User: What surface of archease from an Actinomycetota bacterium does this 91-residue minibinder cover?

Target: MECRIVEHTADIGIHVEADGADELFEGAAAGMFSIITDTSAVADREATEVSLEAGDTEGLMFKWLNELLYLADSRNVLFSRFEVSGVEAGRLHATAYGEGFDPARHTMNSEVKAATYHDLAVGREGGVWTATVIFDV

Starting binder: MNEEELEEILELAFEYGATEKQFKRLLEAFEFMYERYEEYVEENEGYEEFDDEDYIDFFKTMVRMAGVPLKITDEQYLEIAKLLFDLFKNR

Backbone model:
Amino acid sequence: MECRIVEHTADIGIHVEADGADELFEGAAAGMFSIITDTSAVADREATEVSLEAGDTEGLMFKWLNELLYLADSRNVLFSRFEVSGVEAGRLHATAYGEGFDPARHTMNSEVKAATYHDLAVGREGGVWTATVIFDV
Amino acid sequence: MNEEELEEILELAFEYGATEKQFKRLLEAFEFMYERYEEYVEENEGYEEFDDEDYIDFFKTMVRMAGVPLKITDEQYLEIAKLLFDLFKNR
């Protein structure tokens, strides 16, 4: 799994490559939170479970990333590690690991307001799963 | 689902330049956020009245999430937002 940050105009996003769809979704979540904070400073202390479904893979990615943003904001937590399953079957079951926000240990780098459908792409090229996601910051 | 409201929202969205796919993504984004809004209200015992600015801000967020570049006034945002809220409240 590889992830890189992409920038164009005033927006920021990620491009992720992985050998499997579940790994791709793990990588996208990790990439998104690496924009938000220094994830190496986020301890893997609490687990939050997520279950989602969508009519297509792009919709599933949209819901996945926005659910994590919702949970992080509503519960005042940061996530640093993700375990995902079921993506190719059209359902996502996941566990997000992290801890409550601690201003003494955590730095908030960028606010990510939402993952957007703008130029959202999820697909498979030559046996490699890829995604591009643009964020509203 | 109120078909008259859905048709009115669709007509407004197309008038404002959205494609059919963009309209579908707008509804998906709105539904996602509306479900979380309902959860917030239930969990907080929170009576929370939206004023006009709240409706406009909610819908502007949904437009950005859907990737739909609407070039409309705040009054037009308010009109669509209230129709969408009524549509989803009565679903």

Reply: It covers a helical face of the target (F62, K63, N66, E67, Y70), strand residues A114, A115 and D136, and loop residues D56, T116, Y117 and H118, using its own helices 2 and 3. All structures and binding effects here are computed, so experiments might show something different. Each mutant is built on and compared with the best design so far, called the reference.

User: What does R25H do in the binder's helix 2?

Reply: It is predicted to improve binding and becomes the reference. Histidine gives up arginine's salt bridges to target D56 and E58 but still rests against target Y117. Binder K24 now pairs with D56, which may compensate.

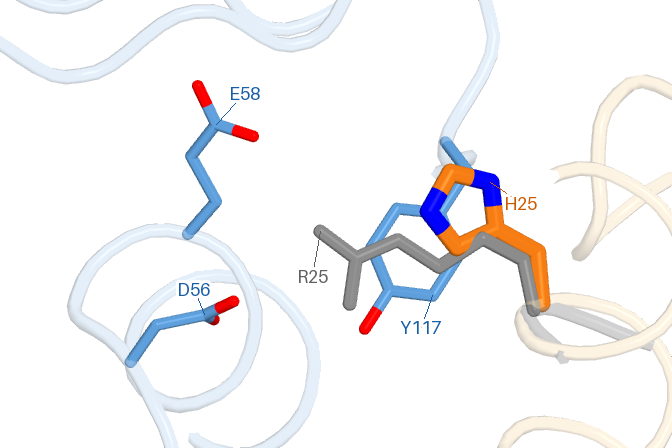
R25H near target D56, E58 and Y117, with the old side chain gray, the new one orange and target residues blue. The close-ups each come from a single predicted structure, whose polar contacts are dashed; the text counts only contacts that most of the models share.

User: And E53Q in helix 3?

Reply: Predicted binding is essentially unchanged, so the reference stays. Neither side chain makes lasting contact with the target.

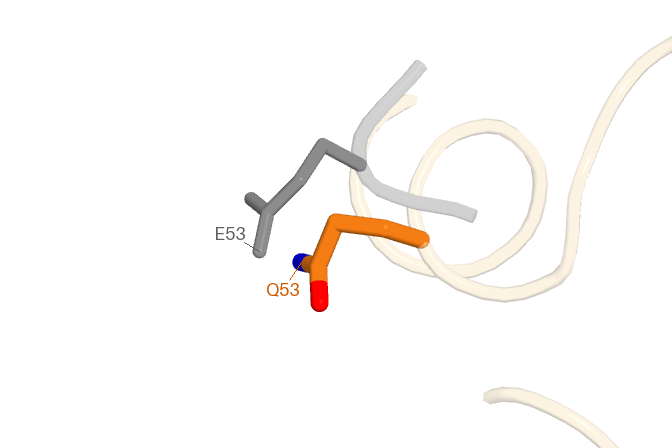
E53Q, with no target residue near enough to draw.

User: What about F32H with R36H, both in helix 2?

Reply: This mutant is predicted to bind worse and is dropped. Binder F32 lies against target K63, N66 and E67, whereas H32 reaches only N66. Binder H36 still meets target Y70, but a hydrogen bond replaces the salt bridge to E67. Reduced packing, lost charge or both could be responsible.

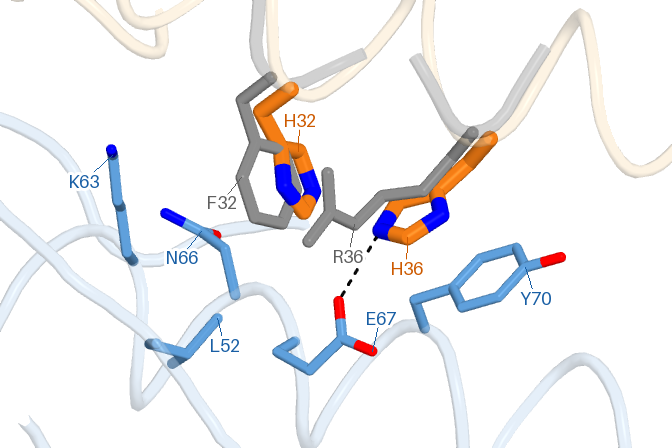
F32H and R36H beside target K63, N66, E67 and Y70.

User: How does R36K fare with E42K in the same helix?

Reply: Predicted binding is stronger, and both substitutions carry forward. Like arginine, binder K36 pairs with target E67 and leans on Y70, so a long, positive side chain seems to suit this spot. Binder position 42 has no steady contact either way, and F32 loses its contact with target K63. These contacts leave the gain unexplained.

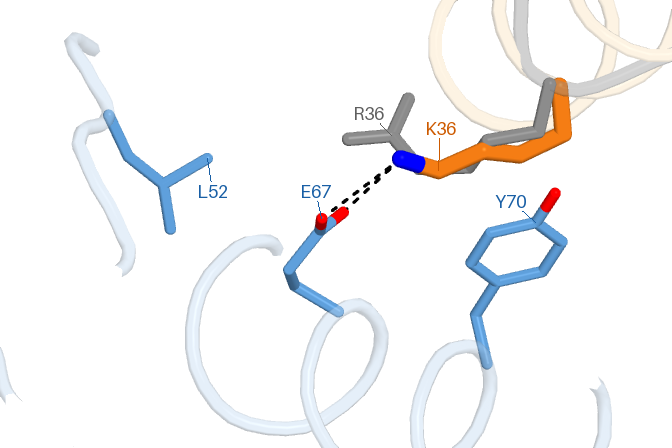
R36K beside target L52, E67 and Y70.

User: Suppose E39V in helix 2 joins R64N and M65W in helix 3?

Reply: The calculation strongly disfavors this mutant, so the reference stands. Binder M65 nestles against target F62, N66 and A114. Tryptophan keeps A114 and the backbone hydrogen bond to target Y117, and adds a hydrogen bond to D136, but loses F62 and N66. Binder N64 turns a salt bridge with D136 into a hydrogen bond, V39 loses a faint contact with target Y70, and binder E28 ends up near the like-charged target D56. A poor fit of the rigid ring is plausible, though not isolated.

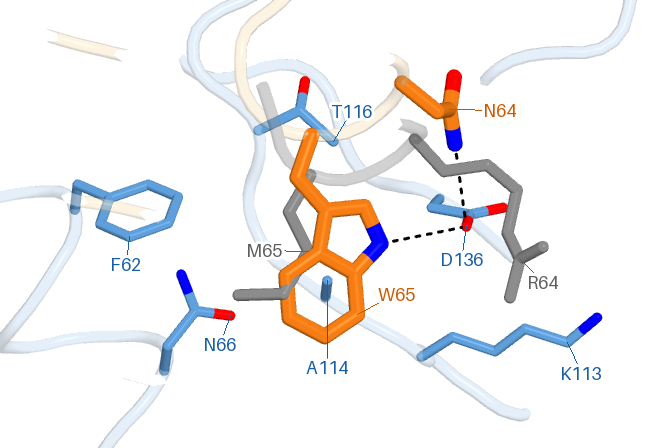
M65W and R64N among target F62, N66, A114 and D136.

User: What of E39P, A66P in helix 3 and G67Q in the following loop?

Reply: Predicted binding is far weaker, and none is kept. Binder P39 leaves target Y70, P66 meets F62 where alanine grazed Y117 and H118, and Q67 brushes those two. The binder shifts, forming new polar contacts with target G55, D56 and E58, while its K24 loses D56 and its E28 loses Y117. Prolines may distort both helices.

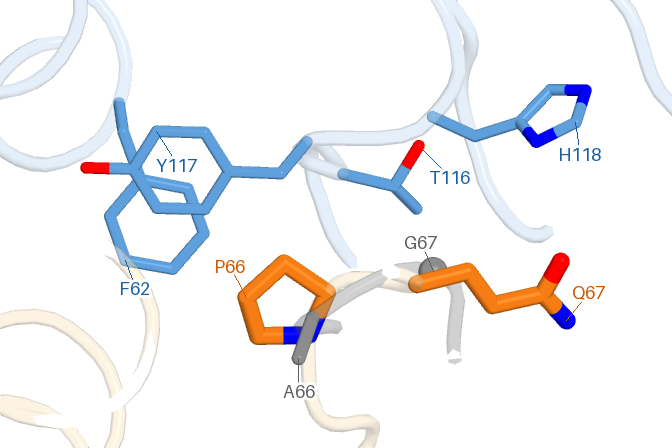
A66P and G67Q near target F62, T116, Y117 and H118.

User: And A66V alone?

Reply: It makes a poorer predicted binder, so alanine stays. Both residues only skim target Y117 and H118, leaving no clear explanation, although branched valine generally suits helices less well.

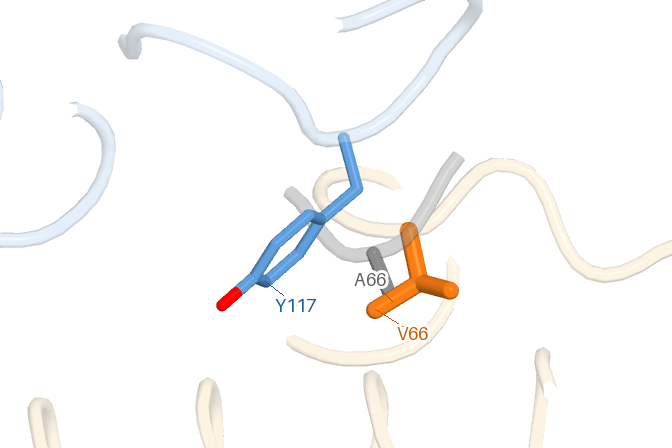
A66V beside target Y117.

User: What happens with F32G and A66G?

Reply: The pair is predicted to bind much worse and is discarded. Without its ring, binder position 32 loses target N66 and E67, while G66 retains only a light touch on Y117. Lost packing and glycine's tendency to loosen helices could both contribute.

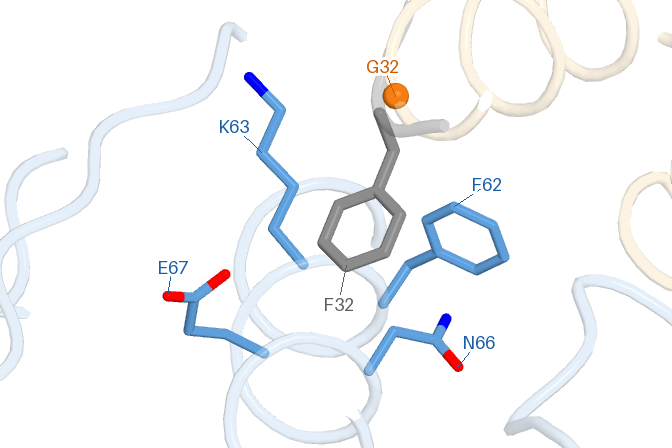
F32G opposite target F62, K63, N66 and E67.

User: How about A29Q, F32M and K36M, all in helix 2?

Reply: They are predicted to impair binding greatly, and the reference holds. In the reference, these positions meet target F62, N66, E67 and Y70. The mutant cannot be placed reliably on the target, so its contacts are unknown and no single substitution can be blamed.

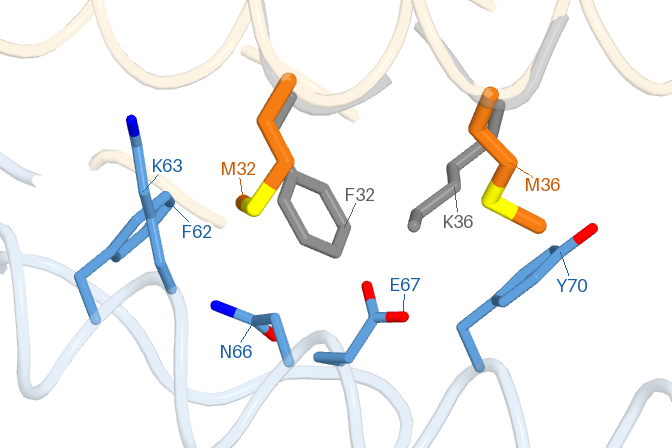
F32M and K36M laid onto the reference pose, near target F62, N66, E67 and Y70.

User: What do A29G, E39D and A66S do together?

Reply: They give a far poorer predicted binder and are set aside. Binder position 29 still grazes target F62, but D39 and S66 lose faint contacts with Y70 and H118, respectively. Packing also disappears between binder E28 and target Y117, and between binder M65 and target N66. All three new residues favor helices less, which might unsettle their neighbors.

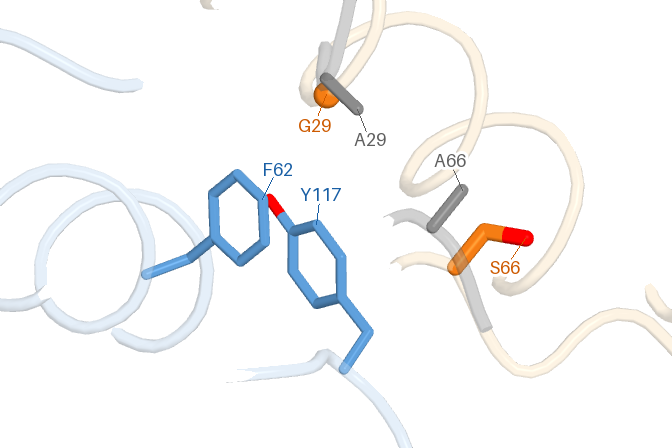
A29G and A66S near target F62 and Y117.

User: And E28A in helix 2 with M65D?

Reply: Predicted binding is much weaker, so neither stays. Binder A28 still touches target Y117 but cannot make glutamate's hydrogen bond. Binder D65 keeps the backbone bond to Y117, yet loses target F62, N66 and A114 and brings negative charge near D136. Lost packing and repulsion probably outweigh a new contact between binder F32 and target F62.

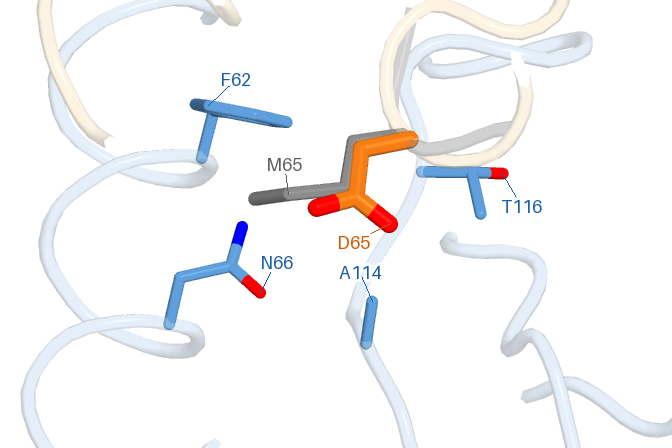
M65D among target F62, N66, A114 and T116.

User: What does E39G do by itself?

Reply: The calculation finds little difference, and the reference is retained. Only a glancing contact with target Y70 disappears, suggesting that this loss does not explain the earlier mutants involving binder position 39.

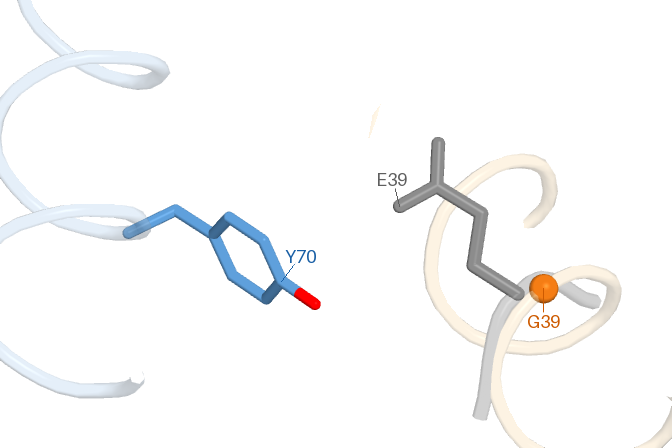
E39G beside target Y70.

User: What about K24Q in helix 2 with G67D?

Reply: The pair is disfavored by the calculation and dropped. Where glycine only brushes target H118, binder D67 hydrogen-bonds to it and presses against both it and Y117. However, binder Q24 loses the salt bridge to target D56, and binder E28 loses its packing against Y117. Added contacts need not mean a net gain.

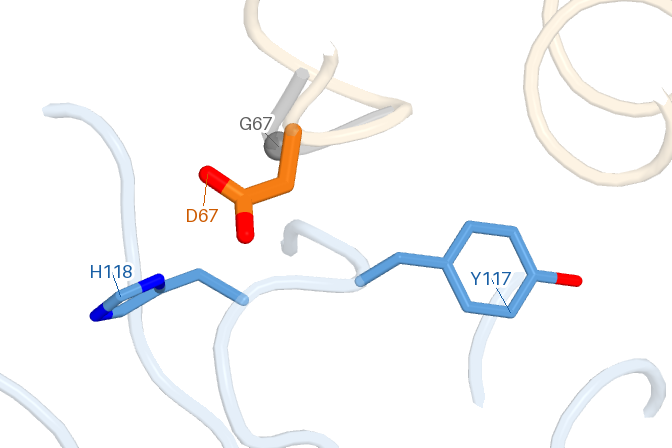
G67D beside target Y117 and H118.

User: How does L10K in helix 1 fare with E28V?

Reply: This mutant is predicted to bind better and becomes the reference. Binder V28 gives up the hydrogen bond to target Y117 but sits against both F62 and Y117, a plausible setting for a nonpolar side chain. Binder E31 gains a salt bridge to target K63, while K24 loses its bridge to D56. Binder position 10 stays off the interface, though its contribution cannot be separated.

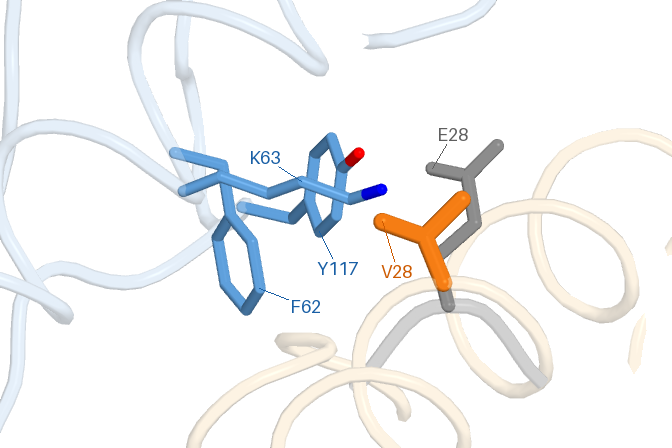
E28V near target F62, K63 and Y117.

User: And Q22D in helix 2, R64T, and L84F in helix 4?

Reply: The calculation favors them, and all three carry forward. Binder T64 rests against target D136 instead of forming a salt bridge, so that charge pair appears dispensable. Binder positions 22 and 84 have no lasting target contact before or after, and the source of the gain is unclear.

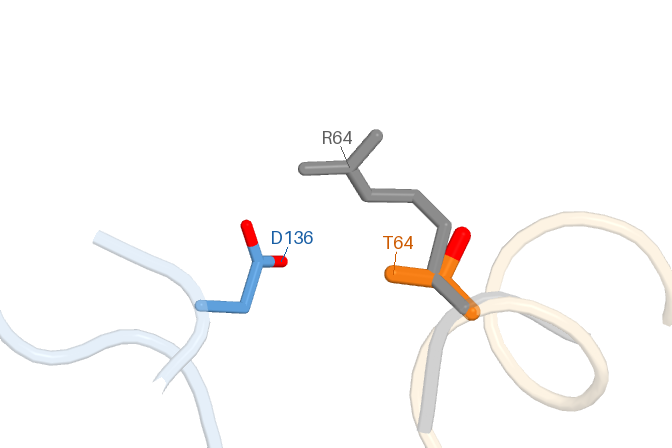
R64T beside target D136.

User: What about E11N in helix 1 with D51T in a loop?

Reply: Predicted binding stays about the same, and neither is adopted. Old and new residues alike make no steady contact with the target.

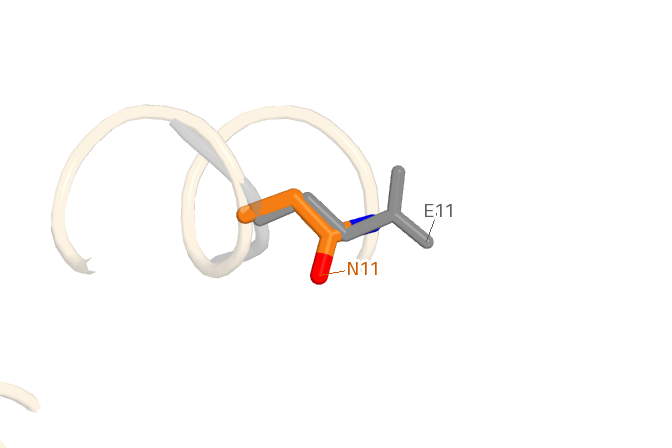
E11N, with no target residue within drawing range.

User: Which design is best overall?

Reply: The one carrying L10K, Q22D, R25H, E28V, R36K, E42K, R64T and L84F. It is predicted to bind far better than the starting binder, with a confidently modelled interface.

Final binder: MNEEELEEIKELAFEYGATEKDFKHLLVAFEFMYEKYEEYVKENEGYEEFDDEDYIDFFKTMVTMAGVPLKITDEQYLEIAKLFFDLFKNR

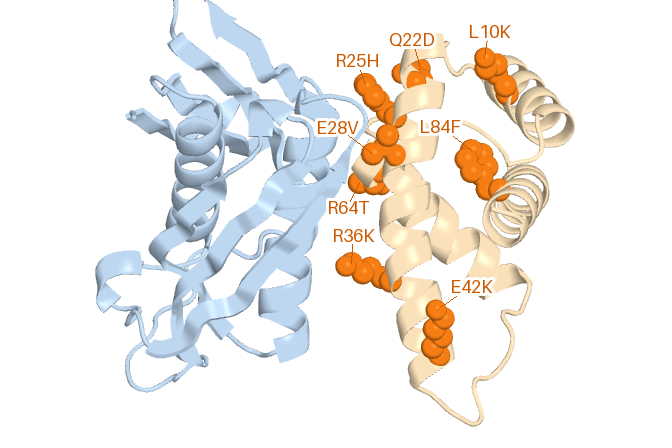
The final complex, with the target pale blue, the binder pale orange and side chains that differ from the start as orange spheres.

User: So what does this target want from a binder?

Reply: The predictions favor a largely nonpolar center. That means a compact hydrophobic residue at binder position 28 against target F62 and Y117, phenylalanine at 32 across target K63, N66 and E67, and flexible methionine at 65 against target F62, N66 and A114, its backbone bonded to Y117. Binder H25 adds packing against Y117, and T64 against target D136.

Around this center they favor complementary charges: binder K36 with target E67, binder E31 with target K63, and binder K24 with target D56, a bridge that reappears in the final model. Alanine is the favored residue among those tried at binder positions 29 and 66.

The predictions disfavor mutants that replace binder F32, put aspartate or tryptophan at 65, or bring proline or glycine into the helices at the heart of the interface. Those warnings come from combined substitutions, so each residue's share remains an inference.